# Nanobody variants against a bacterial DUF2185 domain-containing protein

The nanobody covers a mixed surface on its target, a bacterial DUF2185 domain-containing protein: strands bearing aromatic side chains, an acidic loop, and a loop rich in lysine and serine.

Target sequence: MKLNDESDNKPVITTRYVLDANSLITYVVYDEDGDWQFFSDEDITESDACVVSVKQILELDDSLNELDLKPGQAAERSDADAPWQTIKQKSSRNNSFAEDDEN

Starting nanobody: EVQLLESGGGEVQPGGSLRLSCAASGFTFSESLMSWYRQAPGKQREWVSEIQSDGDTYYAESVKGRFTISRDNAKNTLYLQMSSLRAEDTAVYYCAKLTFLGRKPFVAHWGQGTLVTVKP

Predicted complex (target, then binder):
């Protein structure tokens, strides 16, 4: 699914850091249900989550126009000039891996 | 609507085996992070096992080597093969669909549960 092909008014999740602090979007999720999430590097909790439209999130960062993800994929980049890299989401609450070992 | 329907619970002798099934619908099962949890009487619900969309599996230490999680993406079914069962495995077992907030998984949907009783 290309982010550009989504309806402008489709709700998506981001954070107060992206919206209020202009933090760089570095991690994008297209989940198994077809829902989008957009994050910066900050550690987050559910209370940090915000809902905006596809139109609103695309206005924040032109690089998001290149995103084309399948359900259950994510994309990450190290900085504003780095290319987006597609990954699969992986994590377990009870394995011996730290969260940053999910690659 | 997401639905998760567990089956296969029952009474078993110590050292016995059971296979739990979870029929899933209303989401893209093949791309989903799926887990088993259990809740013994008077205890908090605890994580048992997880299978990722790519087939990687993880287990709680208390069940390693005895339980096997698997999935059949063609049948939209999650399994838990339990062997060498012990009295401490007595619990209601729940199928769980996880989702992510960022990199952190959370249980988005629970099944109704299936009771496993290991008789002393």
């Amino acid at each position: 699914m290309k982010l550009n092909d989504e309806s402008d008014n489709k709700p998506v999740i981001t954070t107060r850091y992206v919206l209020d602090a202009n933090s760089l979007i570095t991690y994008v999720v297209y989940d198994e249900d077809g829902d989008w999430q957009f994050f910066s590097d900050e550690d987050i909790t559910e209370s940090d989550a915000c809902v905006v439209s596809v139109k609103q999130i695309l206005e924040l960062d032109d690089s998001l126009n290149e995103l084309d993800l399948k359900p259950g994929q994510a994309a990450e980049r190290s900085d504003a000039d780095a290319p987006w890299q597609t990954i699969k989401q992986k994590s377990s609450r009870n394995n011996s891996f730290a969260e940053d070992d999910e690659n | 609507e997401v639905q998760l329907l567990e089956s296969g619970g029952g009474e078993v002798q110590p050292g016995g085996s059971l296979r739990l099934s979870c029929a899933a619908s209303g989401f893209t099962f093949s791309e989903s992070l799926m887990s088993w949890y259990r809740q013994a009487p008077g205890k908090q619900r605890e994580w048992v096992s997880e299978i990722q969309s790519d087939g990687d599996t993880y287990y709680a230490e208390s069940v390693k080597g005895r339980f096997t999680i698997s999935r059949d993406n063609a049948k939209n079914t999650l399994y838990l093969q339990m062997s060498s069962l012990r009295a401490e495995d007595t619990a209601v077992y729940y199928c769980a669909k996880l989702t992510f907030l960022g990199r952190k998984p959370f249980v988005a949907h629970w099944g109704q549960g299936t009771l496993v009783t290991v008789k002393p």

All structures and outcomes here are computed predictions, and real binding may differ. Numbering is sequential along each chain and follows no antibody scheme. Every replacement is made in the binder's parent sequence, the best design so far, and judged against it.

## Glutamine 52 to glutamate

Gln52, in CDR2, rests against target Lys90 and hydrogen-bonds to the backbone of target Ser91. It would seem that glutamate leaves predicted affinity higher, and this mutant becomes the parent sequence. Glu52 lies against Ser91. Its negative charge may suit the nearby target lysines, although no salt bridge appears in this model.

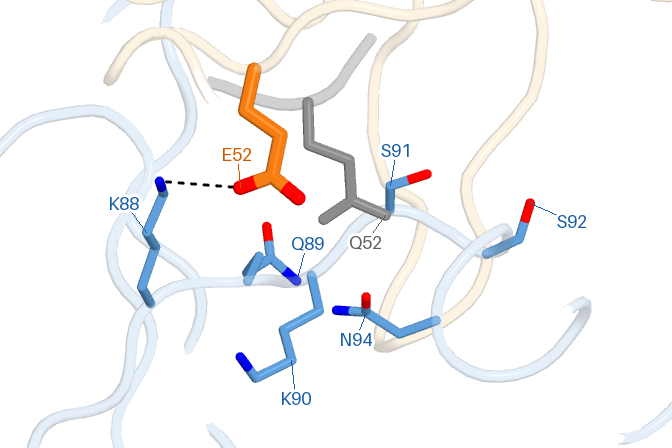
Glutamine 52 to glutamate, with the old side chain gray, the new one orange, and target residues including Lys88, Lys90 and Ser91 blue. The close-ups each come from a single predicted structure, whose polar contacts are dashed; the discussion ignores those that don't recur across predictions.

## Leucine 33 to valine

Leu33, in CDR1, leans on target Ser91. The predicted effect of valine is a severe impairment. The mutant has no reliable placement on the target, perhaps because the shorter side chain leaves a gap beside Ser91 or within the binder.

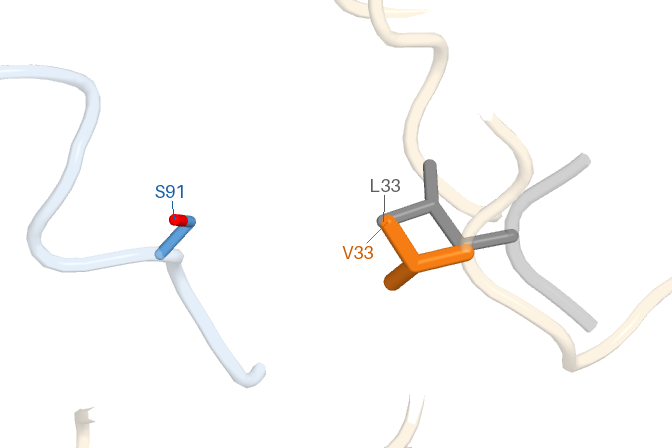
Leucine 33 to valine beside target Ser91.

## Serine 32 to asparagine, tyrosine 58 to glycine

Ser32 in CDR1 grazes target Glu32, while Tyr58 in CDR2 lies across target Ser91, Arg93 and Asn94. Relative to the parent sequence, the computed binding outcome is a large loss. No convincing complex forms. Removing the ring or crowding position 32 could each be responsible.

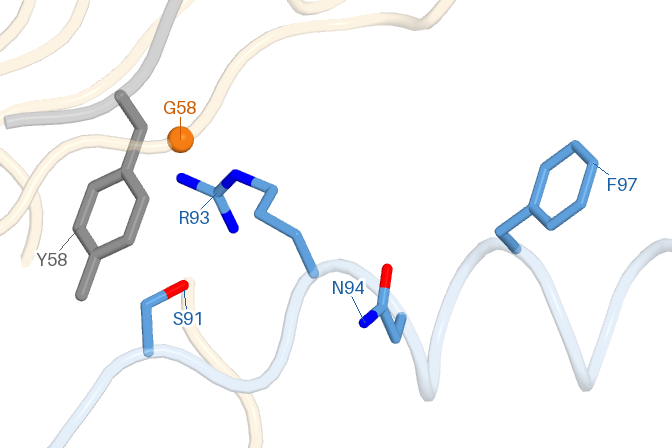
Tyrosine 58 to glycine near target Ser91, Arg93, Asn94 and Phe97.

## Alanine 108 to proline

Ala108, in CDR3, has no consistent contact with the target. The proline mutant's predicted engagement fades sharply, and its placement is uncertain. Contacts do not explain this, but proline restricts the backbone and may distort the loop.

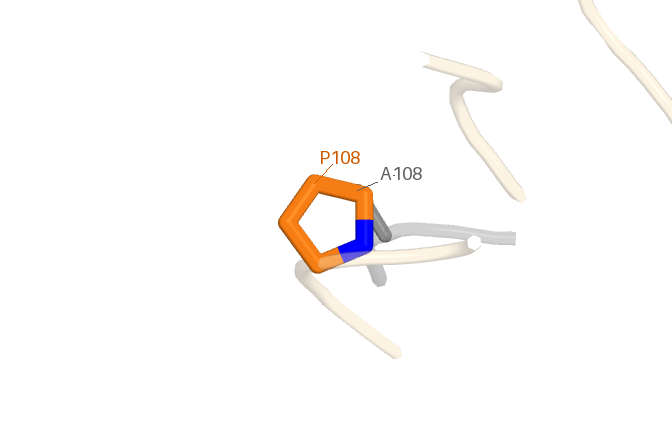
Alanine 108 to proline, with no target residue close enough to draw.

## Serine 32 to tyrosine, phenylalanine 100 to leucine

Ser32 brushes target Glu32. Phe100, in CDR3, sits against target Gln89 and Lys90, and its backbone hydrogen-bonds to target Gln37. The pair appears to leave modelled affinity far lower, with no dependable binding mode. Added bulk at 32, the missing ring at 100, or both may be the cause.

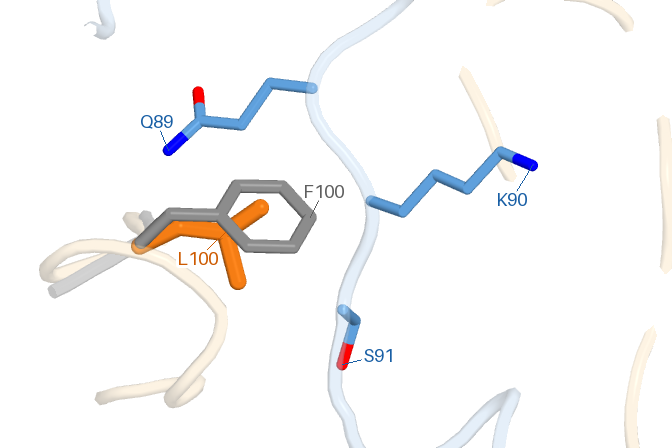
Phenylalanine 100 to leucine beside target Gln89, Lys90 and Ser91.

## Serine 32 to glutamine, threonine 99 to tyrosine, glycine 102 to tyrosine

Ser32 just reaches target Glu32, to which CDR3's Thr99 hydrogen-bonds. Gly102, also in CDR3, makes backbone hydrogen bonds to target Gln37 and Gln89. The forecast for this trio is a major impairment. No clear pose emerges. All three side chains grow, so crowding is plausible but cannot be assigned to one position.

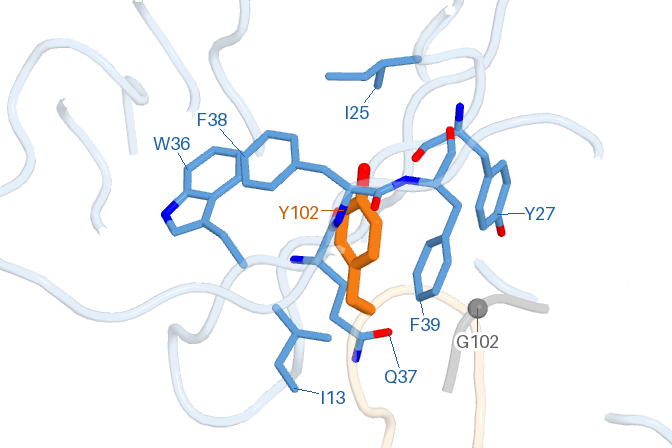
Glycine 102 to tyrosine, laid onto the parent's pose, near target Tyr27, Gln37 and Phe39.

## Glycine 102 to methionine

Gly102, whose backbone bonds to target Gln37 and Gln89, now changes alone. The predicted result against the parent sequence is a heavy loss, and the binder finds no settled position. Backbone bonding requires a close approach, which may leave no room for a long side chain.

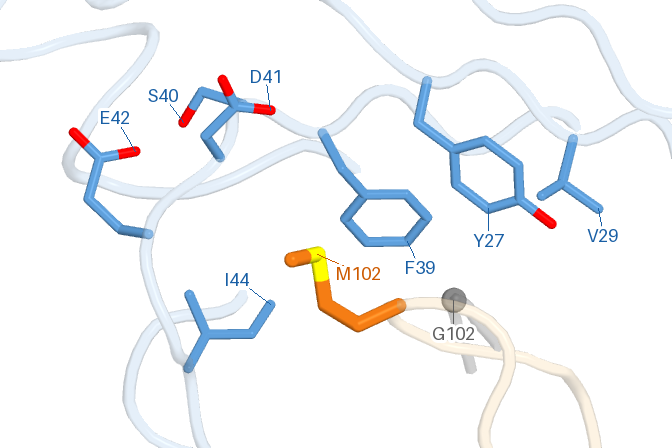
Glycine 102 to methionine near target Tyr27, Val29, Phe39 and Ile44.

## Phenylalanine 100 to glutamine

Phe100 contacts target Gln89 and Lys90 and bonds through its backbone to target Gln37. With glutamine, engagement is expected to weaken greatly. The complex is poorly defined. Glutamine could offer the same backbone bond, so the ring's broad nonpolar face is probably what is missed.

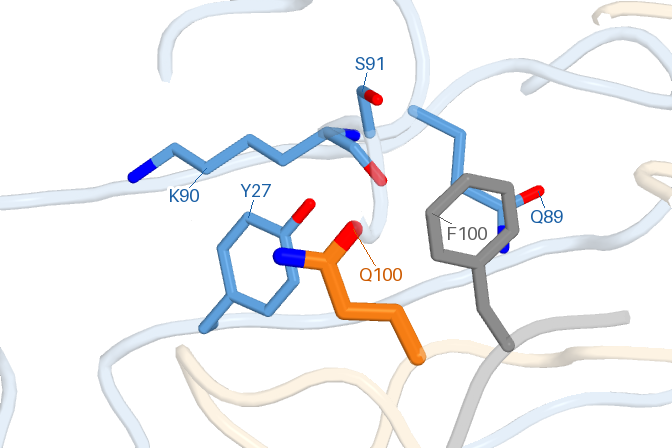
Phenylalanine 100 to glutamine near target Tyr27, Gln89, Lys90 and Ser91.

## Aspartate 54 to serine, phenylalanine 100 to leucine, glycine 102 to arginine

Asp54, in CDR2, skims target Lys88, while Phe100 and Gly102 both meet target Gln37 and Gln89. It would seem that these replacements leave predicted affinity much lower. No trustworthy pose remains. The result fits the sensitivity of positions 100 and 102, without isolating any replacement.

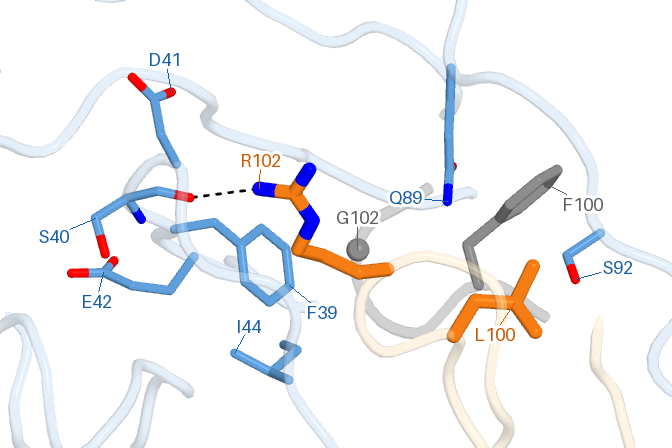
Glycine 102 to arginine and phenylalanine 100 to leucine near target Phe39, Ile44 and Gln89.

## Threonine 99 to arginine, phenylalanine 100 to leucine, proline 105 to histidine

In CDR3, Thr99 hydrogen-bonds to target Glu32, Phe100 lies along target Gln89 and Lys90, and Pro105 meets target Ser92. The computed verdict is a probable, severe impairment. The mutant cannot be placed reliably. It gives up a hydroxyl, an aromatic ring and a backbone constraint, any of which might matter.

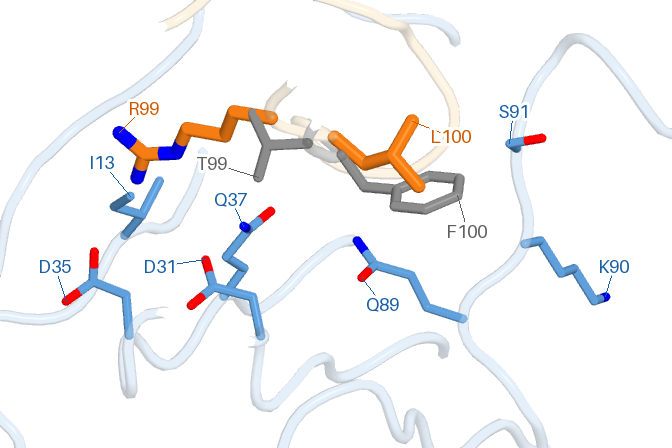
Phenylalanine 100 to leucine and threonine 99 to arginine near target Asp31, Gln37, Gln89 and Lys90.

## Serine 32 to tyrosine

Ser32 makes only glancing contact with target Glu32. For tyrosine alone, the modelled outcome is a large loss, with no well-defined complex. The position probably has little spare room. This replacement could by itself account for the earlier result with leucine at 100.

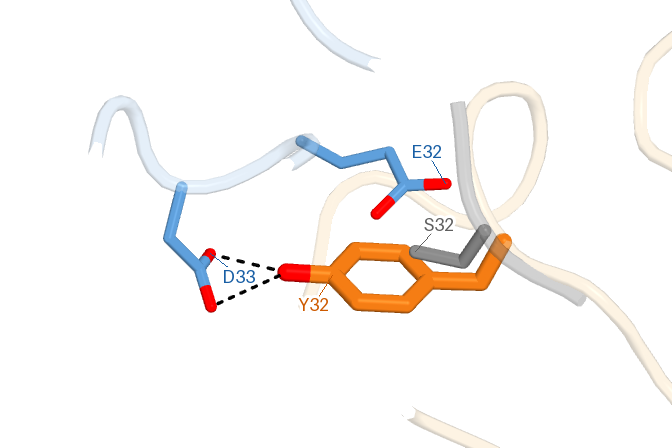
Serine 32 to tyrosine beside target Glu32 and Asp33.

## Glutamate 31 to tyrosine, aspartate 56 to threonine, threonine 99 to serine

Glu31 in CDR1 rests on target Pro71, Asp56 in CDR2 has no persistent partner, and Thr99 hydrogen-bonds to target Glu32. Predicted engagement remains about steady, and the parent sequence stays. Tyr31 and Ser99 preserve those contacts and Thr56 gains none, while binder Glu50 loses its salt bridge to target Arg93. The replacements may be neutral or may offset one another.

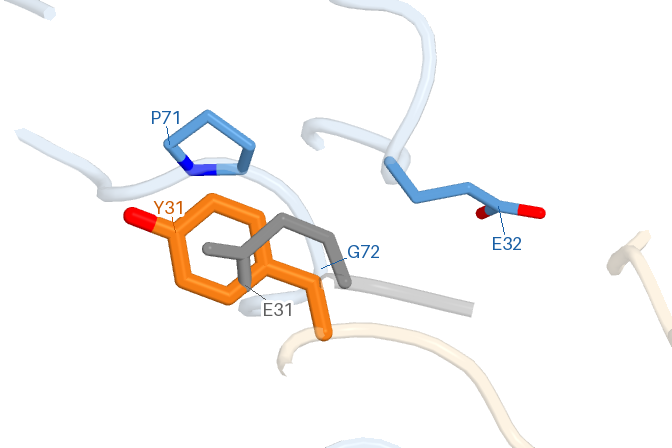
Glutamate 31 to tyrosine near target Glu32, Pro71 and Gly72.

## Glutamate 31 to serine, serine 32 to tyrosine

Glu31 sits against target Pro71, and Ser32 lightly touches target Glu32. Together the replacements appear to leave computed affinity far lower, with no credible pose. A smaller neighbour apparently does not make room for tyrosine at 32.

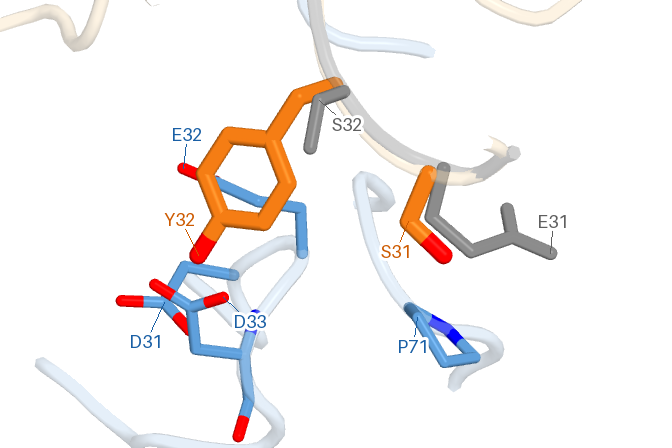
Glutamate 31 to serine and serine 32 to tyrosine, laid onto the parent's pose, near target Glu32, Asp33 and Pro71.

## Glutamate 31 to tyrosine

Glu31, which contacts target Pro71, now changes alone. The prediction is a probable improvement, and the mutant becomes the parent sequence. Tyr31 lies against both Pro71 and Glu32 of the target. The replacement likely adds packing surface while removing a negative charge beside the acidic loop.

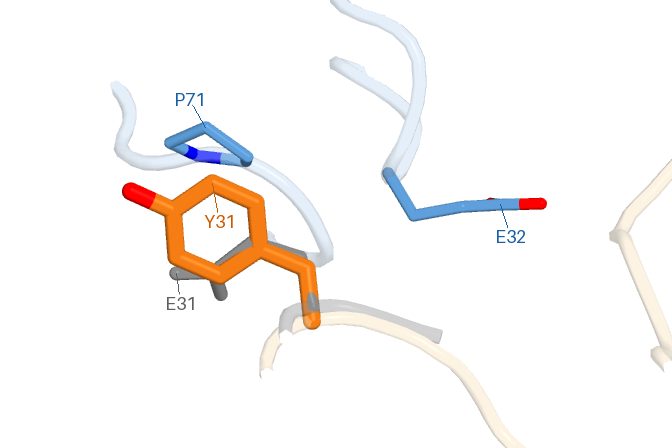
Glutamate 31 to tyrosine beside target Glu32 and Pro71.

## Serine 53 to tryptophan

Ser53, in CDR2, only brushes target Lys88. Against the parent sequence, the expected binding outcome is a large loss. Trp53 presses on Lys88 and the binder shifts. Tyr31 trades target Glu32 for packing and a hydrogen bond with target Lys70, and Gly102 loses its backbone bond to target Gln89. The bulky ring seems to lever the binder away from better contacts.

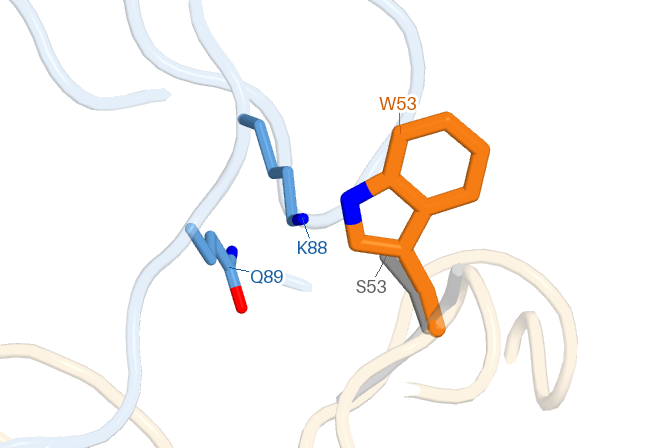
Serine 53 to tryptophan, with the old binder laid onto the new pose, beside target Lys88 and Gln89.

## Tyrosine 59 to arginine, leucine 101 to phenylalanine

Tyr59 in CDR2 grazes target Asn95, and Leu101 in CDR3 rests on target Phe39. Modelled engagement intensifies, and both replacements enter the parent sequence. Arg59 forms a salt bridge with target Glu99. Phe101 keeps Phe39 and also reaches target Ile44, Thr45, Glu46 and Ala49. Fuller coverage of this partly nonpolar patch and the new charge pair may each contribute.

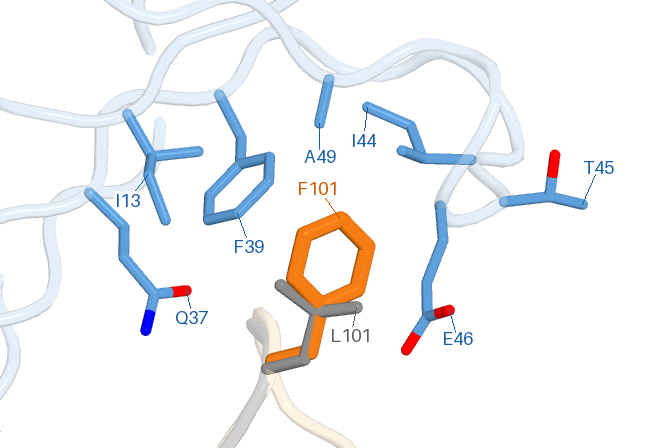
Leucine 101 to phenylalanine among target Phe39, Ile44, Thr45, Glu46 and Ala49.

## Leucine 33 to isoleucine, leucine 98 to isoleucine, threonine 99 to serine

Leu33 leans on target Ser91. In CDR3, Leu98 skims target Glu32 and Thr99 hydrogen-bonds to it. It would seem that the trio leaves predicted affinity higher, and all three are carried forward.

Ser99 keeps the hydrogen bond. Ile33 lightly touches target Gln89 and Ser91, as Ile98 does target Glu32, Ser91 and Arg93. The pose shifts, bringing binder Pro105 onto Ser91 while binder Glu52 and Tyr58 leave it. Subtle reshaping may seat the loops better, but the contacts offer no clear explanation.

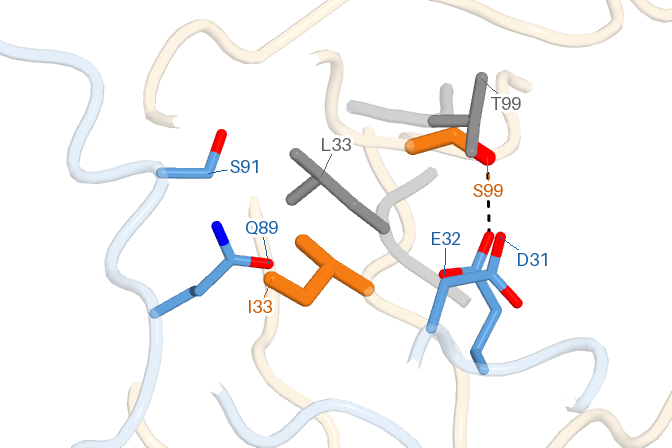
Threonine 99 to serine and leucine 33 to isoleucine near target Asp31, Glu32, Gln89 and Ser91.

## Serine 32 to arginine

Ser32 still sits at the edge of target Glu32. The arginine mutant's predicted engagement falls steeply. Arg32 lies against Glu32 and forms salt bridges with it and target Asp33, but binder Lys97 and Ser99 lose their hold on Glu32. The long side chain appears to displace partners that already satisfy the acidic loop.

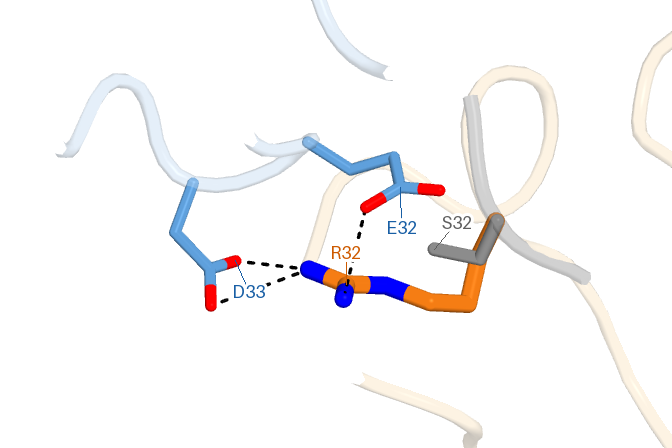
Serine 32 to arginine beside target Glu32 and Asp33.

## The best design and what the target favors

The best design, predicted to be far better than the start, carries Tyr31, Ile33, Glu52, Arg59, Ile98, Ser99 and Phe101.

Final nanobody: EVQLLESGGGEVQPGGSLRLSCAASGFTFSYSIMSWYRQAPGKQREWVSEIESDGDTYRAESVKGRFTISRDNAKNTLYLQMSSLRAEDTAVYYCAKISFFGRKPFVAHWGQGTLVTVKP

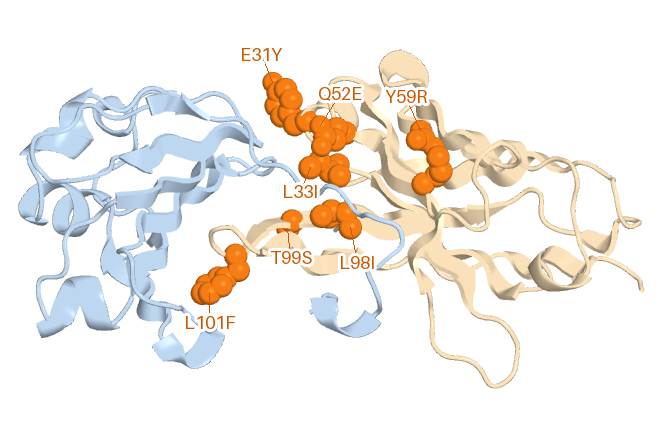
The whole final complex, with the target pale blue, the binder pale orange, and side chains that differ from the start as orange spheres.

The predictions favor a CDR3 with two aromatic residues followed by glycine. Phe100 lies along target Gln89 to Ser91, Phe101 covers the patch around target Phe39 and Ile44, and Gly102 bonds through its backbone to target Gln37 and Gln89. Next to them, Arg103, never varied, meets target Tyr27 and Glu76.

At the target's acidic loop, the favored design uses Lys97 for salt bridges, a small hydroxyl side chain at 99, and Tyr31 spanning target Glu32 and Pro71. Facing the basic loop it uses acids: Glu52, Asp54 and Asp56 pair with target Lys88, and Glu50 with target Arg93. Binder Trp47 and Tyr58 add aromatic packing on target Arg93 and Ser92, respectively.

The predictions disfavor bulk at binder positions 32, 53 and 102, glutamine at 100, proline at 108, and valine at 33, where leucine or isoleucine is accommodated. They also warn against new contacts, even charge-matched ones, that displace an existing network.